The target is a CheW-like domain-containing protein from Gammaproteobacteria.

Target sequence: MRQFVTFYLGGDRYAIDILLSKEIGKIHDLTPVPEAPTYIVGLMNLRGQILTVVNLQCFLEQNSETMFEEKKLIILKTESELKNRRILTDVESMVKDPLAIIVDKMGDILNVEPEEILPPPSHLTGAKREFVSGVIQLEHQLIIVLEINQLVRRCLQVETTVK

Starting minibinder: DEEEEESEEEIAERIKRKLKSIKLLSKLLIIIIKKLKKEGKNPEEAKKFLRKYRFVLILILNAINRLLEKIIEILEEMEQ

Backbone model:
């Protein structure tokens, strides 16, 4: 039995392994970072921890019309939190920095058998292929399972060039 | 200044917004510095802490630097 946190971004529904999620939150006191890459939404102080808030839309080729105030945050577990829980499968993909992803809204938690997770569609190419580990077909909805650690690592490795 | 485009009030507002952004980023930097003083009692603990916050520190410092550069550019253009 695999459990997934699901969420919506740009009209599509995505899933990440629930064990990678630390908590769900809302935006408060977000500090914009001018001249940062566009996927960096800003920085947020959560109980003394400074979180980098990222938006995955450009990596997933999505656009959102959800009002900023209505969006939700999925706060991810850090490398140390994952090691303490023995959840790690790839040491080099681990995220050290405190991080949250911003999403349009939360979906229901899914419980699925491993056999229900299908391979990524063969027509999926480019950046989406790199970040999608599988799909889950529900009656009227396709849910895209993300390799969230690879996405986040890509966000944190982007060069900040002076213009 | 190009006449159609910007009044002195508009130029001042651009600078004020950049200064406000620097102020907000500086508040976060101060929080990190206070945590470093508390958790970095010796060089090894300080190094560990800086590695944890490395990305955020670079992000904040680069943003402040770019904002300062833009403010300086605006002020230099006004001198003409």
């Amino acid at each position: 039995m695999r459990q997934f946190v699901t969420f919506y971004l740009g009209g599509d529904r995505y899933a990440i392994d629930i064990l990678l999620s630390k908590e769900i939150g809302k935006i408060h006191d977000l500090t914009p970072v001018p001249e940062a890459p566009t996927y960096i939404v800003g920085l947020m102080n959560l109980r003394g921890q400074i979180l980098t808030v990222v938006n995955l839309q450009c990596f997933l080729e999505q656009n959102s019309e959800t009002m900023f105030e209505e969006k939700k945050l999925i706060i991810l577990k850090t490398e140390s939190e994952l090691k303490n829980r023995r959840i790690l499968t790839d040491v080099e993909s681990m995220v050290k920095d405190p991080l949250a992803i911003i999403v349009d809204k939360m979906g229901d938690i899914l419980n699925v058998e491993p056999e229900e997770i299908l391979p990524p569609p063969s027509h999926l190419t480019g950046a989406k292929r790199e970040f999608v580990s599988g799909v889950i077909q529900l009656e009227h909805q396709l849910i895209i399972v993300l390799e969230i650690n690879q996405l986040v690592r890509r966000c944190l490795q982007v060069e900040t060039t002076v213009k | 200044d190009e006449e159609e485009e910007e009044s002195e009030e508009e130029i001042a507002e651009r600078i004020k917004r950049k200064l406000k952004s620097i102020k907000l980023l500086s508040k976060l930097l101060i929080i990190i510095i206070k945590k470093l003083k508390k958790e970095g009692k010796n060089p090894e603990e300080a190094k560990k802490f800086l590695r944890k916050y490395r990305f955020v520190l670079i992000l904040i410092l680069n943003a402040i630097n770019r904002l300062l550069e833009k403010i300086i550019e605006i002020l230099e253009e006004m001198e003409q």

All structures and binding outcomes here are computed predictions, not measurements.

## Candidate 1: Leu59Tyr

Compared with the starting sequence, our first working design, the binder carrying Leu59Tyr shows a large loss of predicted affinity. Leu59, on the binder's second helix, rests against target Val33. With tyrosine the complex cannot be modelled reliably, perhaps because a bulky, polar-tipped ring does not fit this hydrophobic spot. Leucine stays.

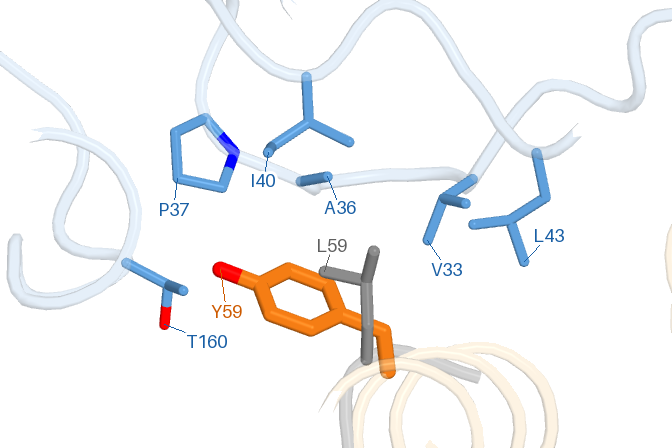
Leu59Tyr, with the old side chain in gray, the new one in orange, and target residues including Val33, Ile40 and Leu43 in blue. Here and below, any dashes link polar atoms that lie close in one sampled model; the text goes by what most predictions agree on, which may be fewer bonds.

## Candidate 2: Arg66Lys

The Arg66Lys variant is predicted to bind about as tightly as the working design. Both side chains reach from helix 2 to target Glu35, and both are long and positive, which probably makes them interchangeable here. Arginine is retained.

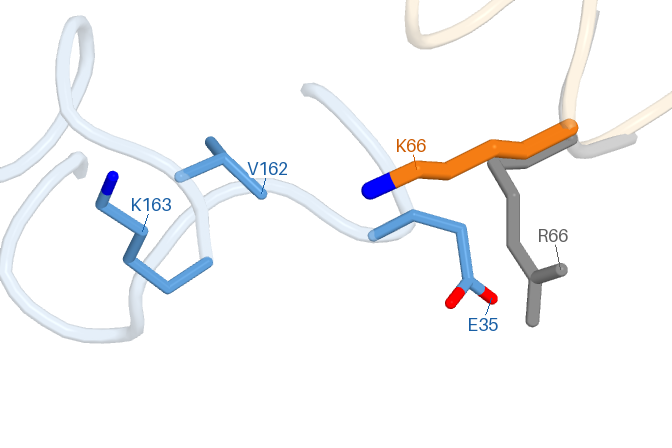
Arg66Lys beside target Glu35, Val162 and Lys163.

## Candidate 3: Leu28Asn and Arg51Asp

Leu28Asn with Arg51Asp probably makes a better binder, according to the prediction. On helix 1, Leu28 lies against target Thr31 and Leu43. Asparagine keeps the Leu43 contact, adds target Ile50, and hydrogen-bonds to Thr31. Binder position 51, on helix 2, only grazes target Asp97 before and after.

The new hydrogen bond is a plausible explanation, but neither change is tested alone. Both enter the working design.

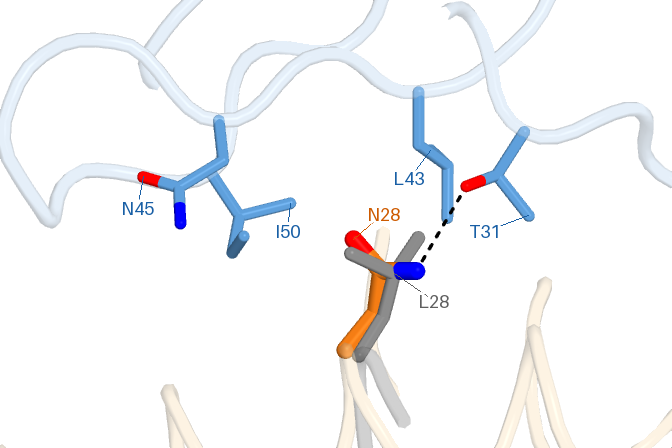
Leu28Asn among target Thr31, Leu43, Asn45 and Ile50.

## Candidate 4: Asn28Tyr

Set against the working design, Asn28Tyr is judged worse in predicted binding. Tyrosine preserves the hydrogen bond to target Thr31 and the contacts with Leu43 and Ile50, and adds a bond to the Leu43 backbone. Other contacts appear too, including a salt bridge from binder Asp51 to target Lys96.

However, binder Tyr53 leaves target Pro98, and binder Arg66 loses its salt bridge to target Glu35. Accommodating the ring may shift the binder at a net cost, so Asn28 stays.

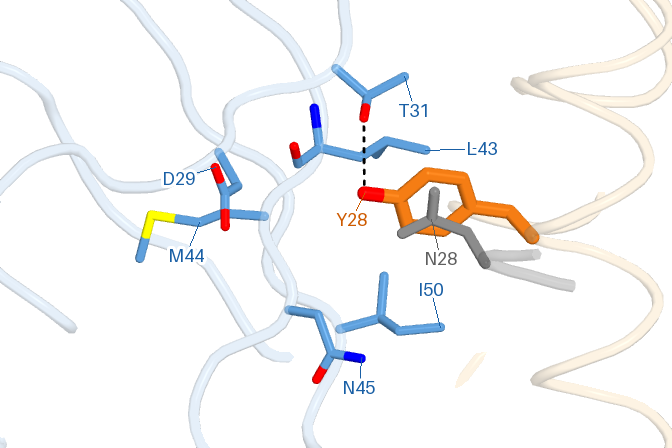
Asn28Tyr with target Thr31, Leu43 and Ile50.

## Candidate 5: Phe55Trp

If the binder takes Phe55Trp, it is expected to bind less strongly. Phe55, on helix 2, sits against target Ile40, Leu156 and Glu159. Tryptophan trades Glu159 for target Thr52 and hydrogen-bonds to the Leu156 backbone. Elsewhere, binder Leu25 reaches target Val33, but binder Arg66 again loses its salt bridge. The larger ring may disturb how the helix sits, and it is not kept.

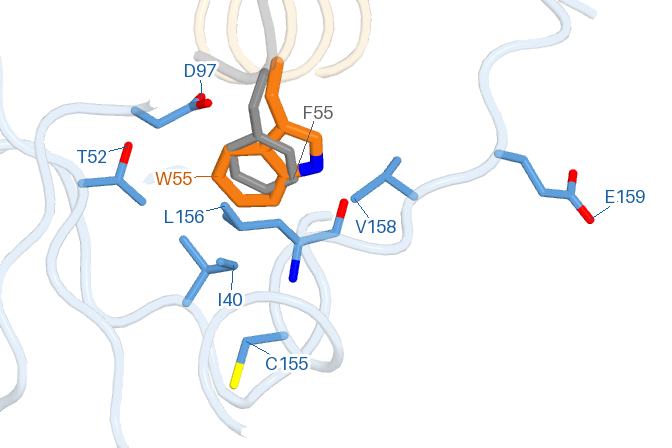
Phe55Trp near target Ile40, Thr52 and Leu156.

## Candidate 6: Leu24Asn and Lys52Ala

Relative to the working design, the binder with Leu24Asn and Lys52Ala shows a steep drop in predicted affinity. Leu24, on helix 1, only brushes target Thr31, while Lys52, on helix 2, leans on target Pro98. The variant has no dependable placement, so its contacts cannot tell us which change hurts. Both are dropped.

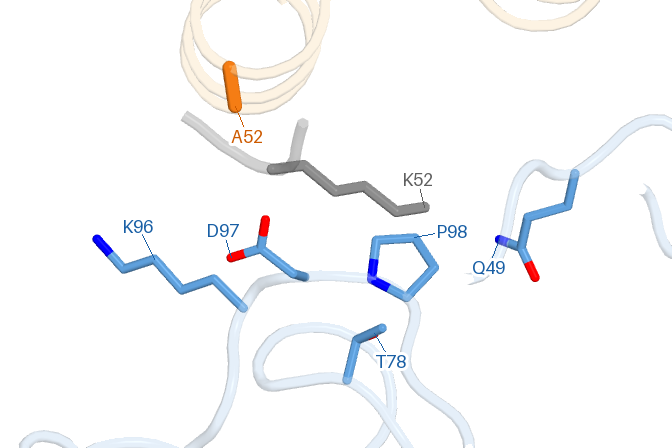
Lys52Ala laid onto the earlier design's pose, near target Lys96, Asp97 and Pro98.

## Candidate 7: Leu25Met

The Leu25Met variant is modelled as binding less tightly than the working design. Methionine keeps this helix 1 position against target Thr31 and extends to Val33, while binder Phe55 gains target Thr52. But binder Asn28 loses both its hydrogen bond to target Thr31 and its contact with Ile50. The longer side chain may unsettle its neighbour one turn away, so Leu25 remains.

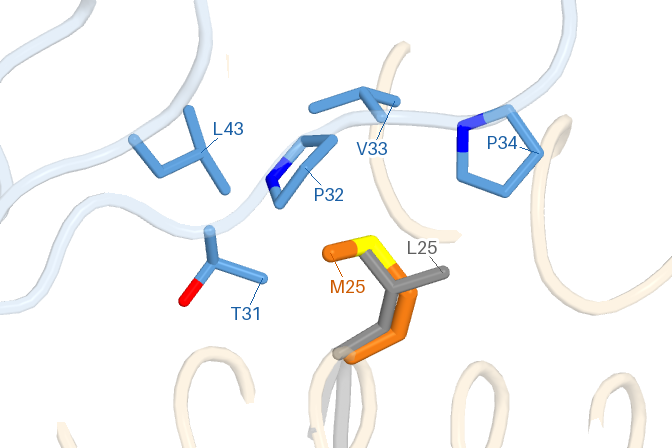
Leu25Met beside target Thr31, Pro32 and Val33.

## Candidate 8: Lys52Glu and Leu67Gln

The prediction for Lys52Glu with Leu67Gln is that it is probably a better binder. Both sit on helix 2. Where Lys52 rests on target Pro98, glutamate only skims Pro98 and nearby Thr78, Ser80, Lys96 and Asp97. Gln67 keeps leucine's contact with target Pro34, and binder Phe55 picks up target Thr52.

A negative charge may suit the neighbourhood of target Lys96, though no salt bridge appears and the two effects cannot be separated. Both changes are carried forward.

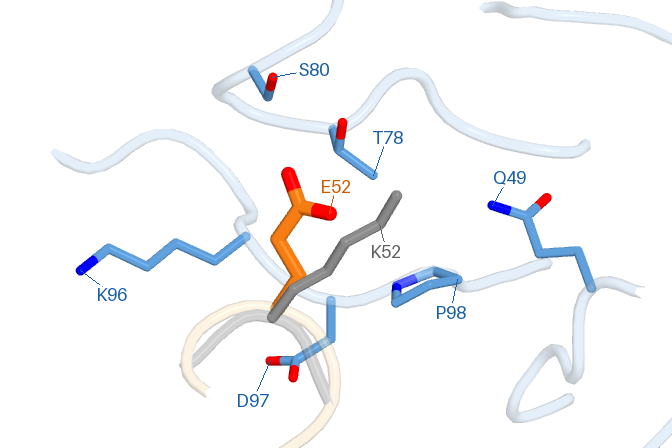
Lys52Glu near target Ser80, Lys96, Asp97 and Pro98.

## Candidate 9: Glu52Trp and Phe55His

Weighed against the working design, Glu52Trp with Phe55His comes out far worse in predicted binding. Binder Glu52 makes only glancing contacts, but Phe55 nestles among target Ile40, Thr52, Asp97 and Leu156. No convincing complex emerges for the variant. Histidine may be too polar for this partly hydrophobic site, or tryptophan may crowd its edge. Neither is adopted.

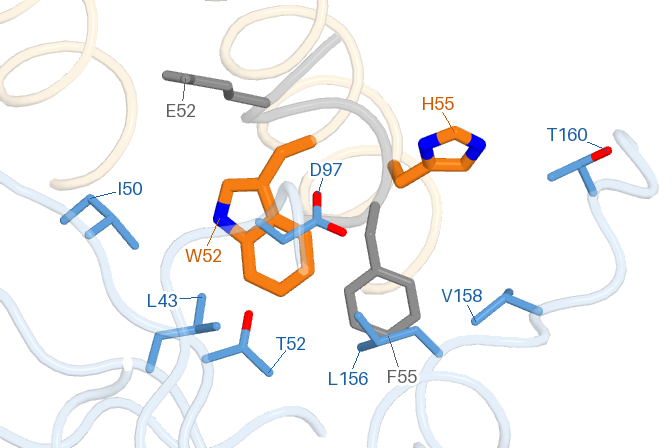
Glu52Trp and Phe55His laid onto the earlier design's pose, with target Thr52, Asp97 and Leu156.

## Candidate 10: Glu52Phe and Lys70Pro

Give the binder Glu52Phe and Lys70Pro, and it is expected to bind much less strongly. Phe52 makes closer contact with target Thr78 and Pro98, while Pro70 gives up lysine's salt bridge to target Glu35. Proline also lacks the backbone NH that a helix needs, so distortion of helix 2 is a reasonable but unproven cause. The pair is discarded.

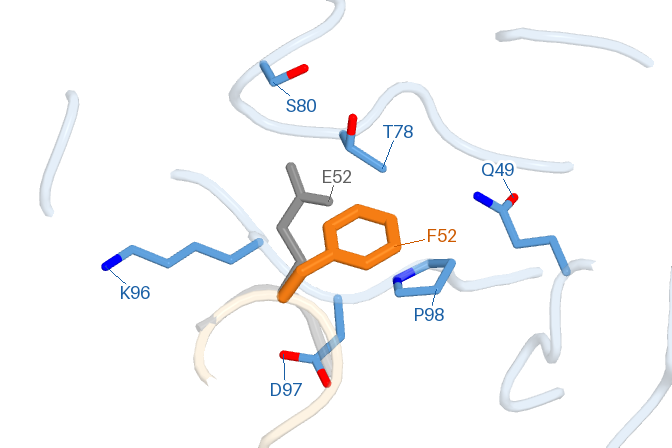
Glu52Phe beside target Thr78, Lys96 and Pro98.

## Candidate 11: Val56Thr

Compared with the working design, the binder carrying Val56Thr gains predicted affinity. Val56, on helix 2, touches target Leu43. Threonine instead hydrogen-bonds to target Asp97 through both side chain and backbone, and the backbone of binder Arg54 joins in.

Swapping a methyl for a hydroxyl adds a donor without adding bulk, which likely suits the target's carboxylate. Thr56 joins the working design.

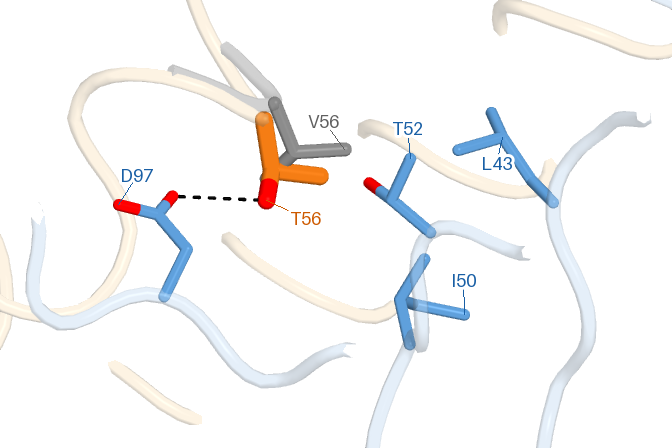
Val56Thr among target Leu43, Ile50, Thr52 and Asp97.

## Candidate 12: Glu52Leu and Arg66Glu

The variant with Glu52Leu and Arg66Glu is predicted to bind far less tightly than the working design. Binder Glu52 is peripheral, whereas Arg66 forms a salt bridge with target Glu35 and a hydrogen bond to the target's Pro34 backbone. The variant cannot be positioned with confidence. Repulsion from Glu35 is plausible, though the leucine may contribute, and neither change is kept.

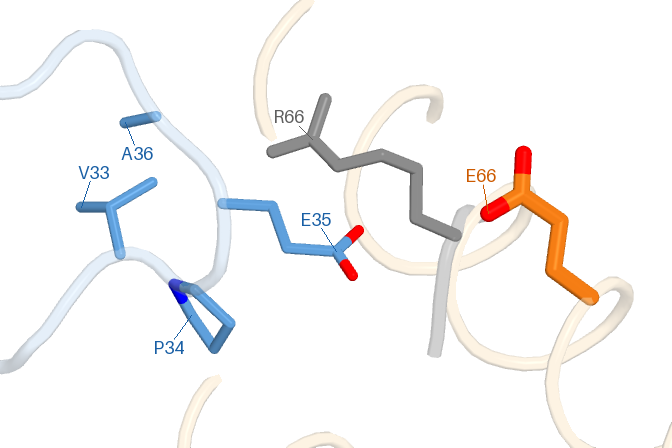
Arg66Glu laid onto the earlier design's pose, near target Pro34 and Glu35.

## Candidate 13: Lys35Asn and Arg66Lys

Lys35Asn with Arg66Lys is probably neutral for computed binding. On helix 1, Lys35 hardly reaches target Gly48 and Gln49, whereas asparagine hydrogen-bonds to the Gly48 backbone. Binder Lys66 stays against target Glu35 but lacks arginine's salt bridge and hydrogen bond. The effects may cancel or both be small, as Arg66Lys alone is also neutral. The working design stands.

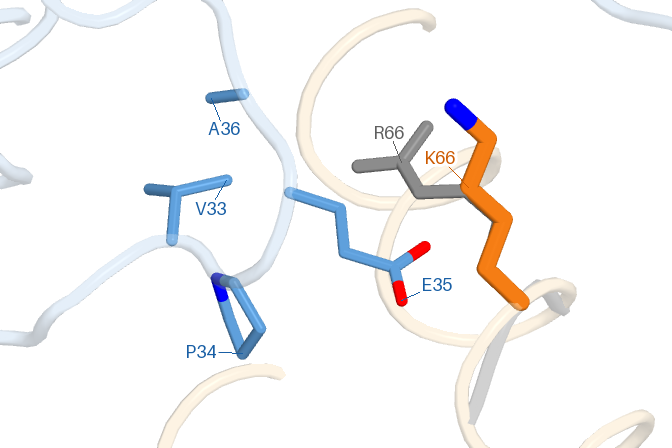
Arg66Lys with target Val33, Pro34, Glu35 and Ala36.

## Candidate 14: Glu3Asp and Ile33Phe

Assessed against the working design, Glu3Asp with Ile33Phe is judged equivalent in predicted binding. Neither binder position 3, in a loop, nor 33, on helix 1, holds a lasting target contact before or after. Binder Ile31 gains a contact with target Gly48 to no evident benefit, and the pair is left out.

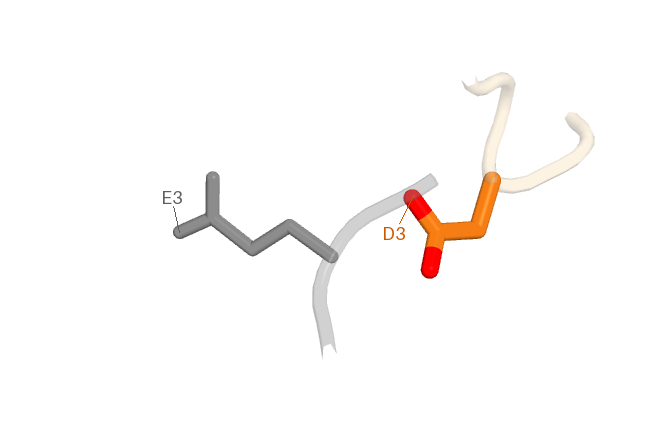
Glu3Asp, with the old binder laid onto the new pose and no target residue close enough to draw.

## Candidate 15: Lys18Tyr and Ile72Ala

With Lys18Tyr and Ile72Ala, the binder is expected to bind just as strongly. These positions, on helices 1 and 2 respectively, do not engage the target in either version, which probably explains the result. Neither change goes forward.

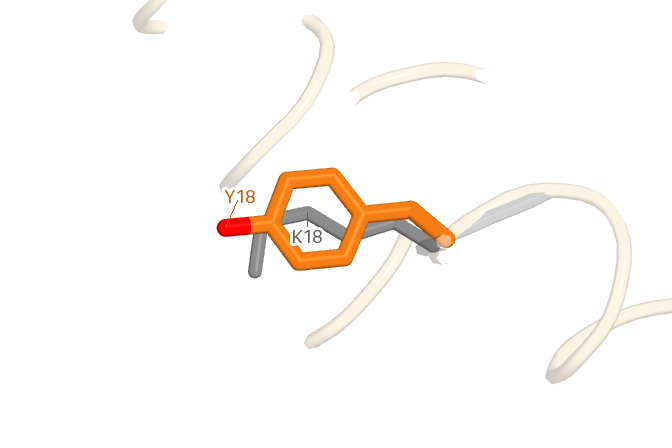
Lys18Tyr, with no target residue near enough to show.

## Candidate 16: Tyr53Phe and Lys70Glu

Next to the working design, the binder carrying Tyr53Phe and Lys70Glu shows essentially no change in predicted affinity. On helix 2, either ring at position 53 lies against target Pro98. Glu70 replaces a salt bridge to target Glu35 with a nearby like charge, while binder Glu52 gains a hydrogen bond to target Ser80. That bond may compensate, or the bridge may matter little. The pair is not adopted.

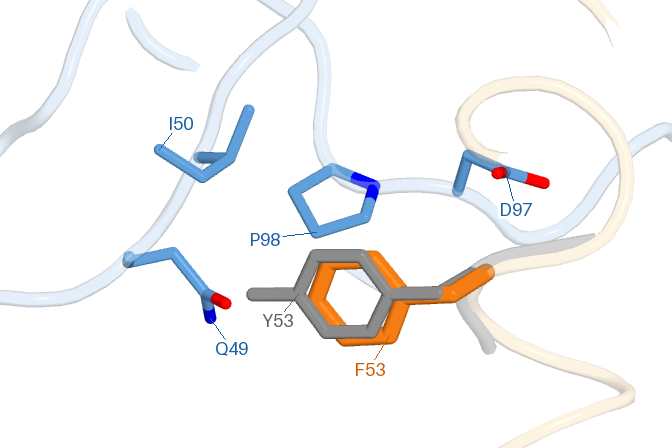
Tyr53Phe near target Gln49, Ile50, Asp97 and Pro98.

## The resulting design

The best design is candidate 11, which combines Leu28Asn, Arg51Asp, Lys52Glu, Val56Thr and Leu67Gln. It is predicted to bind far better than the start, with a confidently modelled interface.

Final sequence: DEEEEESEEEIAERIKRKLKSIKLLSKNLIIIIKKLKKEGKNPEEAKKFLDEYRFTLILILNAINRQLEKIIEILEEMEQ

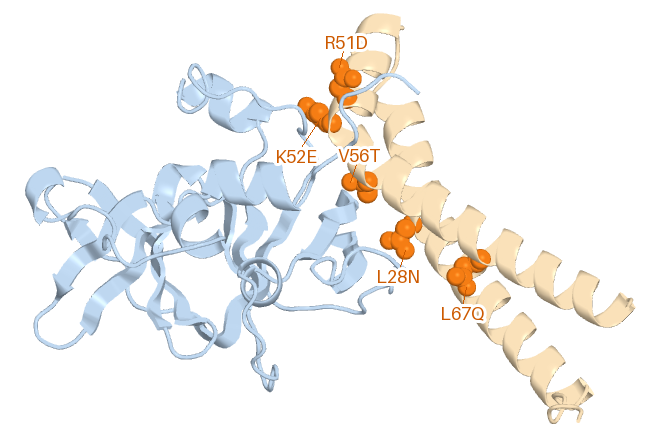
The final complex, with the target in pale blue, the binder in pale orange, and side chains that differ from the start as orange spheres.

## What this target wants

The predictions favor a hydrophobic centre on the binder: Ile31 and Ile32 against target Ile50, Phe55 against target Ile40, Leu156 and Val158, Leu59 against target Val33, and Ile60 against target Leu43. They also favor compact hydrogen-bonding residues alongside it. Binder Thr56, facing target Asp97, is the only gain shown by a single change, and Asn28 does better than tyrosine opposite target Thr31.

Around the binder's rim, the models accept arginine or lysine at 66 by target Glu35, tyrosine or phenylalanine at 53 by target Pro98, glutamine at 67 by target Pro34, and acidic residues at 51 and 52 near target Lys96.

They disfavor larger or longer side chains at binder positions 25, 28, 55 and 59, even when these add contacts. His55, Glu66, Pro70, Asn24 and nonpolar residues at 52 are also best avoided in the binder, although that evidence comes only from paired changes.